Side-chain swaps in a minibinder against a VOC family protein

The target is a protein of the vicinal oxygen chelate (VOC) family from Actinomycetes.

Target sequence: MTVERINHVVLWVSDVNRSADFYCSVLGLSVIERHGDEKAFLRSPVSPNHHDLGLFRAARAEGAVPGAPGMYHTAWQCDALTDLVGIRERLIAADAFLGGTDHGATKSLYAKDPDGLEFEVMWLTPKETWVEGRQPLGPLDLEGELRRADNGCGDGAR

Its site combines a strand surface around Leu98, Gly99, Tyr110 and Glu118, a helix bearing Arg88 and Ile92, and a long loop running from Arg134 through Pro136, Leu137 and Pro139. The 71-residue binder meets it with an N-terminal loop, its first two helices and the loop between them.

Starting binder: GKPNYSFQNEKEVDFLAERIFPEYLPYAKEDPEYRESMIKTVKDVIEYAEEKGYKKAAKRFKELLEKIENL

The predicted pose of the binder on its target:
């Protein structure tokens, strides 16, 4: 017997309503349950889960200490490469976007939430395109990836 | 063809140098093919940063390149 997958994440946040508005705006989540200004529970419209994200009001103002034991970041997956285009625009508009990275099998956007908690939004490339071993690393070329997808064959765009 | 990077500003380039590439240095040390691929990519980013006038980012990536070349 084993677990199937991670089900949800809960974050300590300094302002539950601010963080709920943020994650709804940039990730397209919806608030499904709220307890005053103390807790909120959010879900993706396509999720089979009761909730994907919990936001609980932190008792203290101190945030995470970089390099100390704790959560490094969360990662959220999209179904389509085109979802990354829209999400990148929302992250930029929210002044939350850090940068894009190509990890080979994944195309990733990096961002910070209102408390400085880092998160990743990524698209997983089709399994048949994966290579064995360590994945190449580079800057994300989202426009180039979209052109290859539109051509359907990875033409001589090189 | 050369990738056409879609950076908005120098901070996005800096993010790669400070937060992303350093985490992969152990792989570059272990794997010569990965190291050569990383060197090629870092050189491309330096050229891009210089063309854009991103002097701080270019300097940071040059420092990173030196570190990779001495692994």
């Amino acid at each position: 017997m084993t677990v199937e997958r991670i089900n949800h994440v809960v974050l300590w946040v300094s302002d539950v309503n601010r963080s709920a508005d943020f994650y709804c705006s940039v990730l397209g989540l919806s608030v499904i349950e709220r307890h005053g200004d103390e807790k909120a529970f959010l879900r993706s419209p396509v999720s089979p889960n009761h909730h994907d994200l919990g936001l609980f009001r932190a008792a203290r103002a101190e945030g995470a200490v970089p390099g100390a034991p704790g959560m490094y970041h969360t990662a959220w997956q999209c179904d389509a490469l085109t979802d990354l285009v829209g999400i990148r625009e929302r992250l930029i508009a929210a002044d939350a976007f850090l940068g894009g990275t190509d990890h080979g099998a994944t195309k990733s956007l990096y961002a910070k939430d209102p408390d400085g908690l880092e998160f990743e939004v990524m698209w997983l490339t089709p399994k048949e395109t994966w290579v064995e071993g360590r994945q190449p690393l580079g800057p994300l070329d989202l426009e180039g990836e979209l052109r290859r997808a539109d051509n359907g064959c990875g033409d001589g765009a090189r | 063809g050369k990738p056409n990077y879609s950076f908005q500003n120098e901070k996005e380039v800096d993010f790669l140098a400070e937060r992303i590439f350093p985490e992969y240095l152990p792989y570059a040390k272990e794997d010569p093919e990965y190291r050569e691929s990383m060197i090629k990519t870092v050189k491309d980013v330096i050229e891009y940063a210089e063309e854009k006038g991103y002097k701080k980012a270019a300097k940071r990536f040059k420092e990173l390149l030196e570190k990779i070349e001495n692994l």

All structures and binding outcomes here are computed, not measured. Each candidate carries swaps in the binder and is compared with the working design, the best so far.

1. Ser6Asn/Leu16Met/Arg19Glu is predicted to bind the target less well than the starting design. Asn6 keeps the backbone hydrogen bond to target Arg88, and Met16 extends its packing from target Pro139 to Thr101 and Gly138. Glu19, however, loses the arginine's salt bridge to target Glu118 and its hydrogen bonds to Tyr72 and His73. Charge reversal near an acidic residue is the likeliest cause.

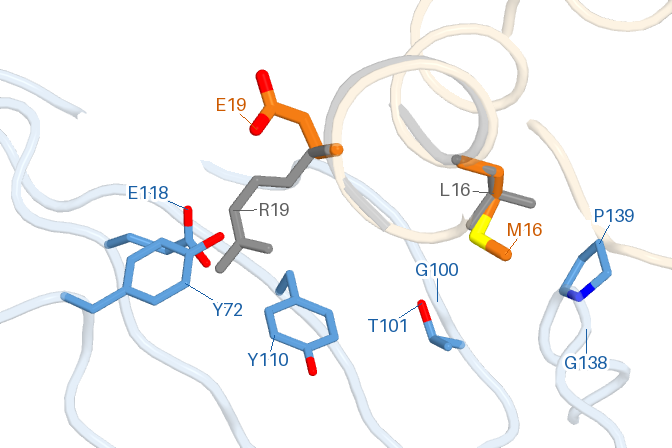
Leu16Met and Arg19Glu near target Tyr72, Glu118 and Pro139, with old side chains gray, new ones orange and target residues blue. The close-ups each come from a single predicted structure, whose polar contacts are dashed; the discussion ignores those that don't recur across predictions.

2. For Phe7Ile/Phe21Glu/Thr41Val, the predicted effect on binding is favorable. In helix 2, Val41 packs against target Pro136, where threonine only grazed the loop. A methyl in place of a hydroxyl plausibly suits the nonpolar proline ring, though no swap is tested alone. Ile7 largely gives up target Pro139, and Glu21 leaves Leu137. Binder Glu23 trades its hydrogen bond to target Tyr72 for a salt bridge to Arg134. This candidate becomes the working design.

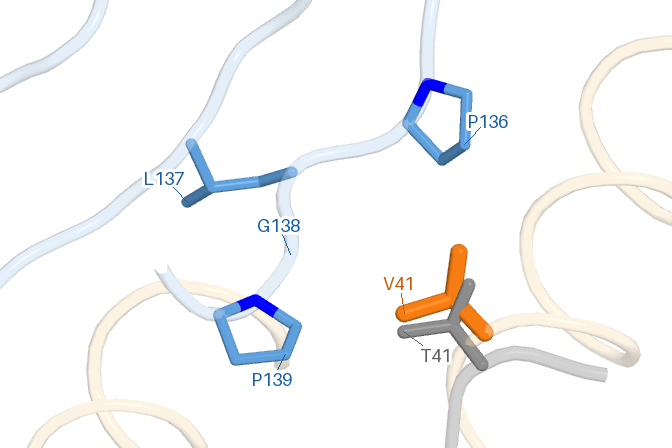
Thr41Val beside target Pro136, Leu137, Gly138 and Pro139.

3. The affinity of Asn4Asp/Glu23Asp/Val41Ser is estimated to be far below that of the working design. Small, polar Ser41 only brushes target Pro136, the shorter Asp23 loses the bridge to Arg134, and Asp4 makes no stable contact, perhaps repelled by target Asp141 and Glu143. Binder Ser6 also loses its hydrogen bonds to the backbone of target Leu140 and Leu142, so the interface appears to loosen in several places.

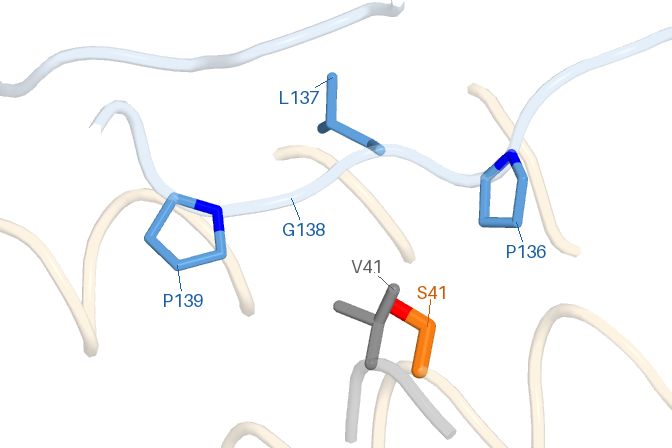
Val41Ser beside target Pro136 and Leu137.

4. With Glu23Ile/Tyr34Pro/Ser37Thr, the computed result is a large loss in binding. Tyr34 lay against target Arg134, Gln135 and Pro136, and proline holds none of them. Proline may also distort helix 2, which would fit binder Val41 losing its contact with target Pro136. Thr37 still touches Pro136, while Ile23 cannot form the bridge to Arg134.

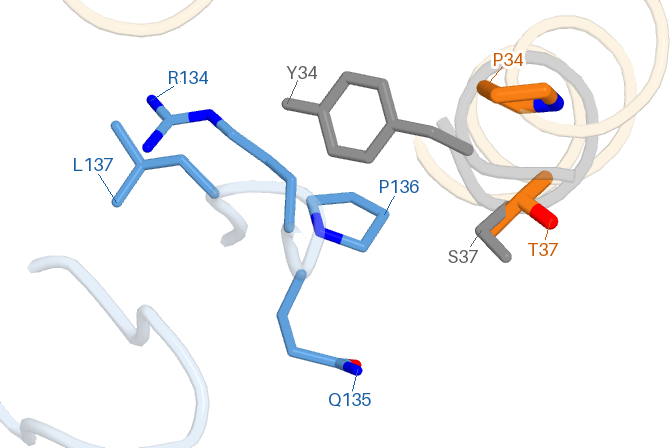
Tyr34Pro and Ser37Thr along target Arg134, Gln135 and Pro136.

5. Ser6Arg/Leu16Val/Ile20Leu is modelled as a much weaker binder than the working design. Ser6, in the N-terminal loop, was hydrogen-bonded to target Arg88, Leu140 and Leu142. Arg6 loses these bonds and puts a positive charge next to Arg88, a probable source of repulsion. The shorter Val16 keeps target Pro139 but not Gly138, which Leu20 now reaches along with Leu137.

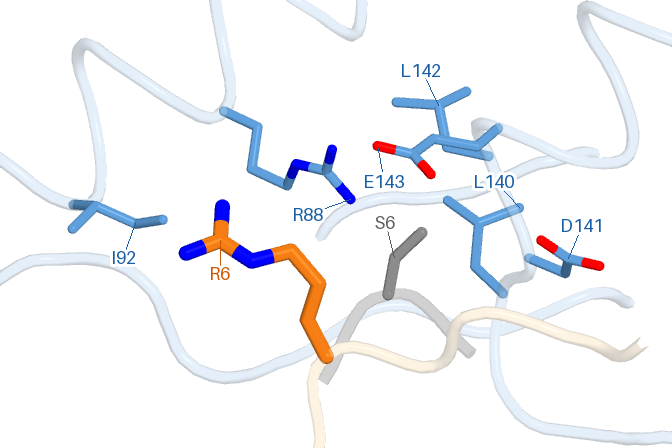
Ser6Arg near target Arg88, Leu140 and Leu142.

6. For Gln8Arg/Tyr27Phe/Met38Leu, the predicted effect is neutral, and the working design stays. Arg8 still packs on target Ile92 but brings like charge near Arg88. Phe27 rests on target Arg134 as tyrosine did, suggesting that the hydroxyl is dispensable. Leu38 makes firmer contact with target Pro136, while binder Glu23 loses its bridge to Arg134. Small gains and losses may cancel.

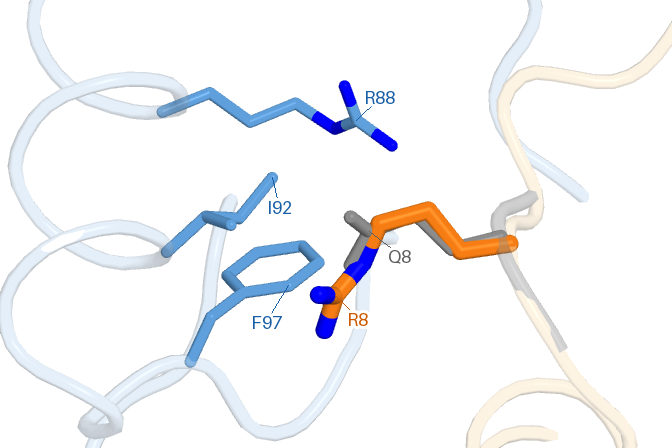
Gln8Arg near target Arg88 and Ile92.

7. The estimated affinity of Tyr5Phe/Gln8Tyr/Ser37Asp is much lower than the working design's. Phe5 keeps the contact with target Pro139, but Tyr8 loses the one with Ile92. Asp37 stays against target Pro136, where a carboxylate may be costly to shield from water. Binder Glu23 loses its salt bridge, but that also happened in the neutral candidate 6. The contacts do not fully explain so large a drop.

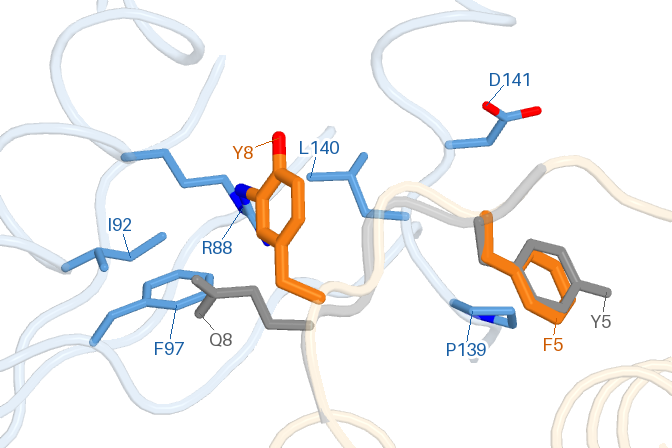
Gln8Tyr and Tyr5Phe near target Ile92 and Pro139.

8. Modelling of Asn4Val/Gln8Leu/Glu23Lys gives a large loss in binding. Leu8 packs on target Pro139 instead of Ile92, and binder Ser6 loses its hydrogen bonds to target Arg88, Leu140 and Leu142, suggesting that the N-terminal loop has shifted. Lys23 has the wrong charge to pair with target Arg134 and finds no other partner. Val4 remains peripheral.

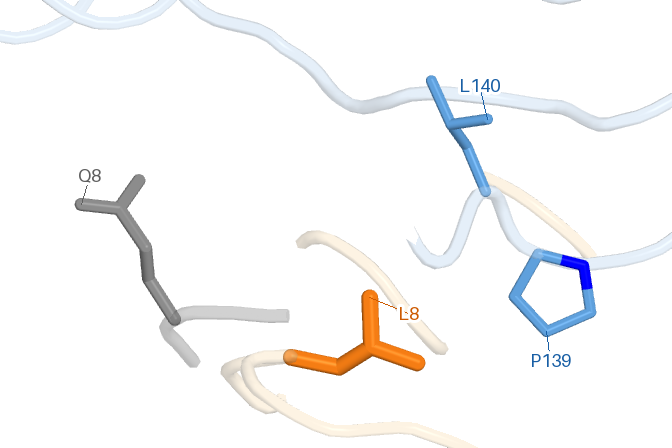
Gln8Leu near target Pro139 and Leu140, with the old binder laid onto the new pose.

9. Asn4Leu/Ile7Arg/Phe15Val is predicted to bind far less well, and no reliable bound arrangement emerges. Asn4 and Ile7 hardly touched the target, whereas Phe15 in helix 1 covered target Leu98, Gly99 and Tyr110. Glycine leaves room on a strand for a broad ring, which valine probably cannot fill. Arg7 may also be repelled by target Arg88.

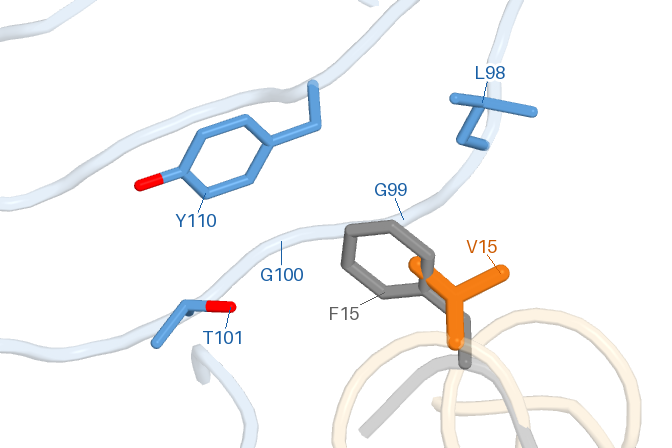
Phe15Val near target Leu98, Gly99 and Tyr110.

10. For Ser6Asn/Phe15Tyr/Leu16Phe, the computed effect is strongly unfavorable. Tyr15 gains a hydrogen bond to target Glu118 but loses Gly99, and the larger Phe16 adds contact with target Leu137. Asn6 keeps the bond to target Arg88 but not those to Leu140 and Leu142. Binder Val41 also leaves target Pro136. The extra bulk may unsettle the fit more than the new contacts help it.

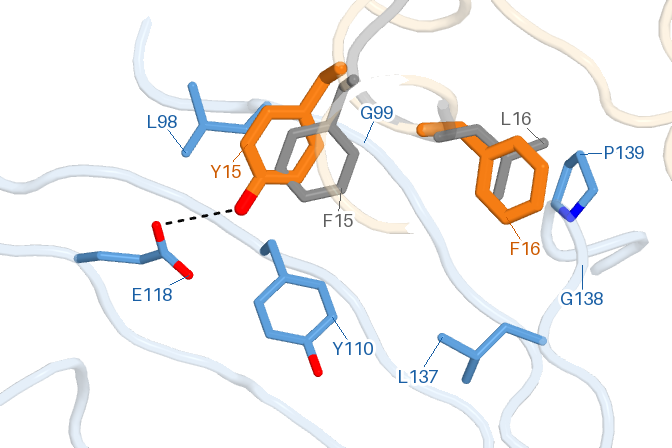
Phe15Tyr and Leu16Phe near target Tyr110, Glu118, Leu137 and Pro139.

11. The affinity of Ile20Val/Asp31Glu/Met38Ile is estimated to exceed that of the working design. Asp31, in the loop between the helices, had no stable contact in that design. Glutamate, one methylene longer, packs on target Arg134 and forms a salt bridge with it, while binder Glu23 gives up its own. Ile38 settles against target Pro136, Val20 keeps Leu137, and binder Tyr24 gains contact with that leucine. The swaps share the credit, and all are carried forward as the new working design.

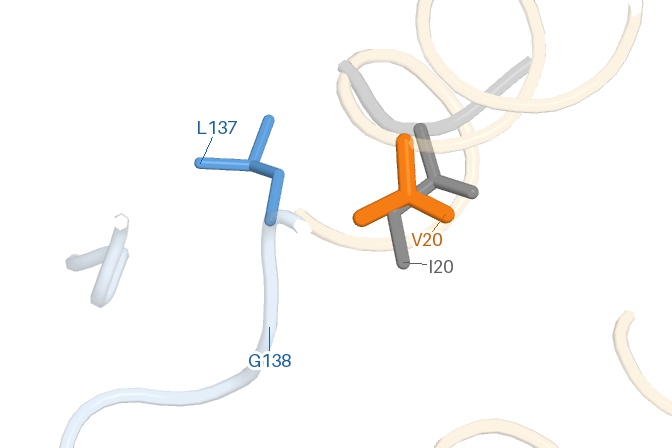
Ile20Val beside target Leu137 and Gly138.

12. With Pro3Arg/Ser6Glu/Glu23Arg, the predicted result is a large loss. Glu6 forms a salt bridge with target Arg88 and keeps the backbone bond to Leu140, but loses serine's hydrogen bonds to Arg88 and Leu142. The position may favor small size over complementary charge. Arg23 still packs on target Leu137, though it adds positive charge in the region of Arg134, and Arg3 stays marginal. The contacts leave the cause uncertain.

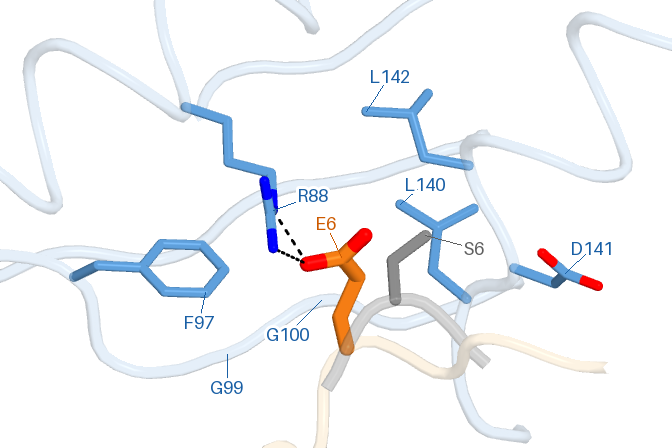
Ser6Glu among target Arg88, Leu140 and Leu142.

13. Asn4Tyr/Arg19Met/Glu31Tyr is expected to be a much poorer binder than the working design. Met19 packs on target Thr101, Tyr110 and Leu137 but loses the links to Glu118 and Tyr72. Tyr31 hydrogen-bonds to target Arg134 in place of the salt bridge, and Tyr4 only skims the surface. Added packing apparently does not replace the charge pairs, consistent with the loss of Arg19 in candidate 1.

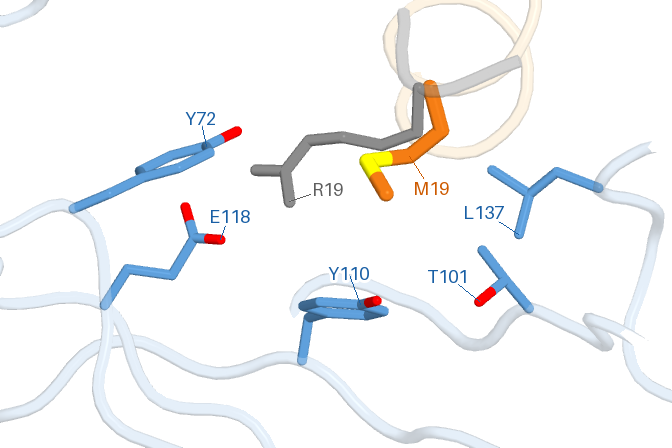
Arg19Met near target Tyr72, Tyr110, Glu118 and Leu137.

14. For Glu12Asp/Glu23Pro/Tyr34Asp, the predicted effect is strongly unfavorable, and the binder cannot be placed with confidence. Glu12 paired with target Arg88 and packed on Phe97, a reach that aspartate may lack. Pro23 removes a backbone hydrogen-bond donor from helix 1, and Asp34 removes the ring that covered target Arg134 and Pro136. Any of these could contribute.

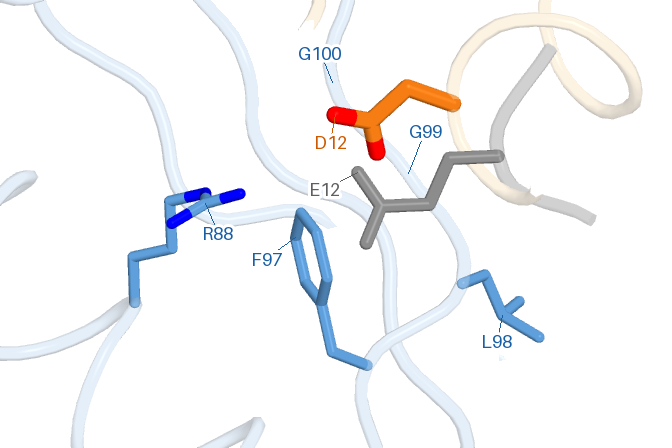
Glu12Asp near target Arg88 and Phe97, with the variant laid onto the earlier design's pose.

15. The affinity of Val20Phe/Tyr24Lys/Val41Leu is estimated to be far lower, again without a dependable model of the complex. Tyr24 packed on target Pro136 and Leu137 and hydrogen-bonded to the Leu137 backbone, a combination lysine is unlikely to reproduce. Phe20 and Leu41 may crowd the same loop where valines fitted, but the causes cannot be separated.

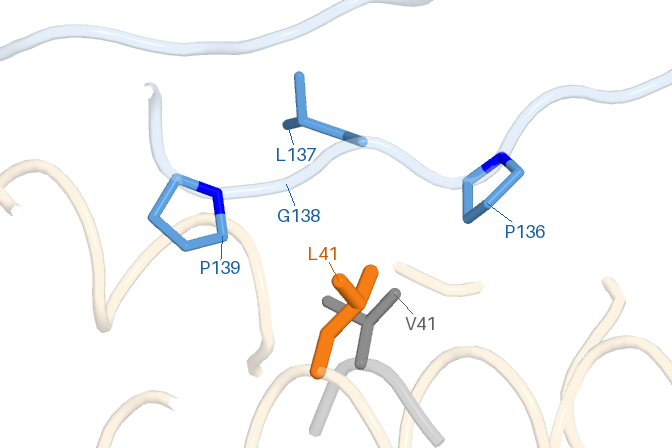
Val41Leu beside target Pro136, Leu137 and Pro139.

16. For Ser6Ile/Gln8Asn/Glu31Gln, the computed result is a large loss in binding. Ile6 packs on target Arg88, Phe97, Leu140 and Leu142, yet of serine's hydrogen bonds it keeps only the backbone link to Leu140. Uncharged Gln31 lets go of target Arg134, and binder Tyr34 loses Arg134 and Pro136. Asn8 is marginal, as glutamine was. Lost polar anchors probably outweigh the new packing.

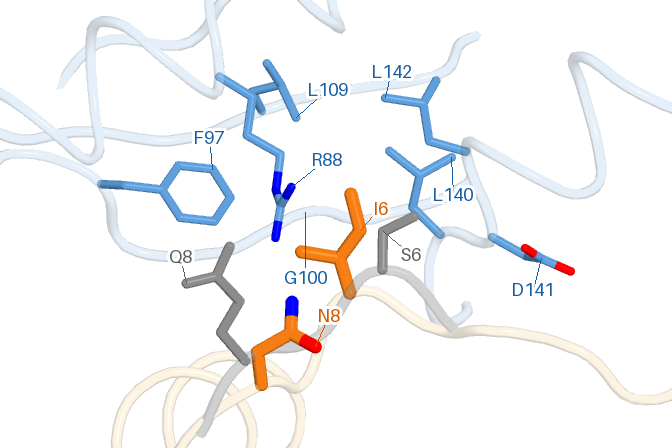
Ser6Ile and Gln8Asn near target Arg88, Phe97, Leu140 and Leu142.

The best design overall is candidate 11, which carries Phe7Ile/Ile20Val/Phe21Glu/Asp31Glu/Met38Ile/Thr41Val. It is predicted to bind better than the starting design, and its interface is modelled with confidence.

Final binder: GKPNYSIQNEKEVDFLAERVEPEYLPYAKEEPEYRESIIKVVKDVIEYAEEKGYKKAAKRFKELLEKIENL

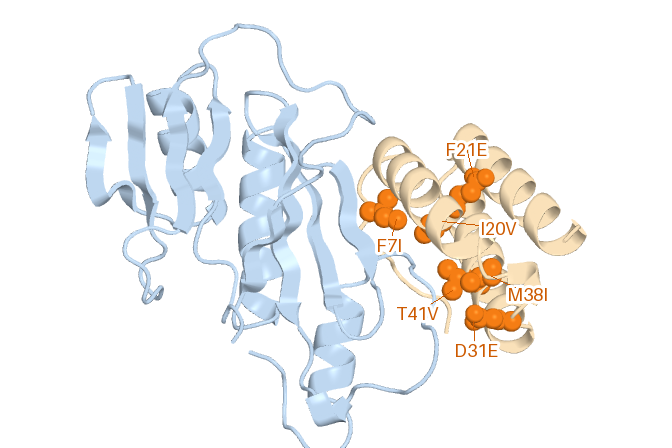
The whole final complex, with the target pale blue, the binder pale orange and side chains that differ from the start as orange spheres.

The predictions favor a binder that lines the target's long loop with closely fitting, mostly nonpolar side chains. Binder Ile38 and Val41 meet target Pro136, Val20 meets Leu137, and Tyr5, Leu16 and Val45 meet Pro139. Aromatic rings cover the broader surfaces: binder Phe15 on target Leu98, Gly99 and Tyr110, Tyr24 on Pro136 and Leu137, and Tyr27 and Tyr34 on Arg134.

Around this packing, the predictions favor long, charged side chains, with binder Glu12 paired to target Arg88, Arg19 to Glu118 and Glu31 to Arg134. They also favor a small serine at binder position 6, hydrogen-bonded to target Arg88, Leu140 and Leu142, since every candidate that replaces it fares worse.

Because swaps come in groups, the cautions are inferences. The predictions argue against enlarging Ser6, removing the charge at 19 or 31, losing the rings at 15, 24 or 34, placing proline in the helices, and making position 41 polar or bulkier. Extra contacts do not appear to compensate for losing these features.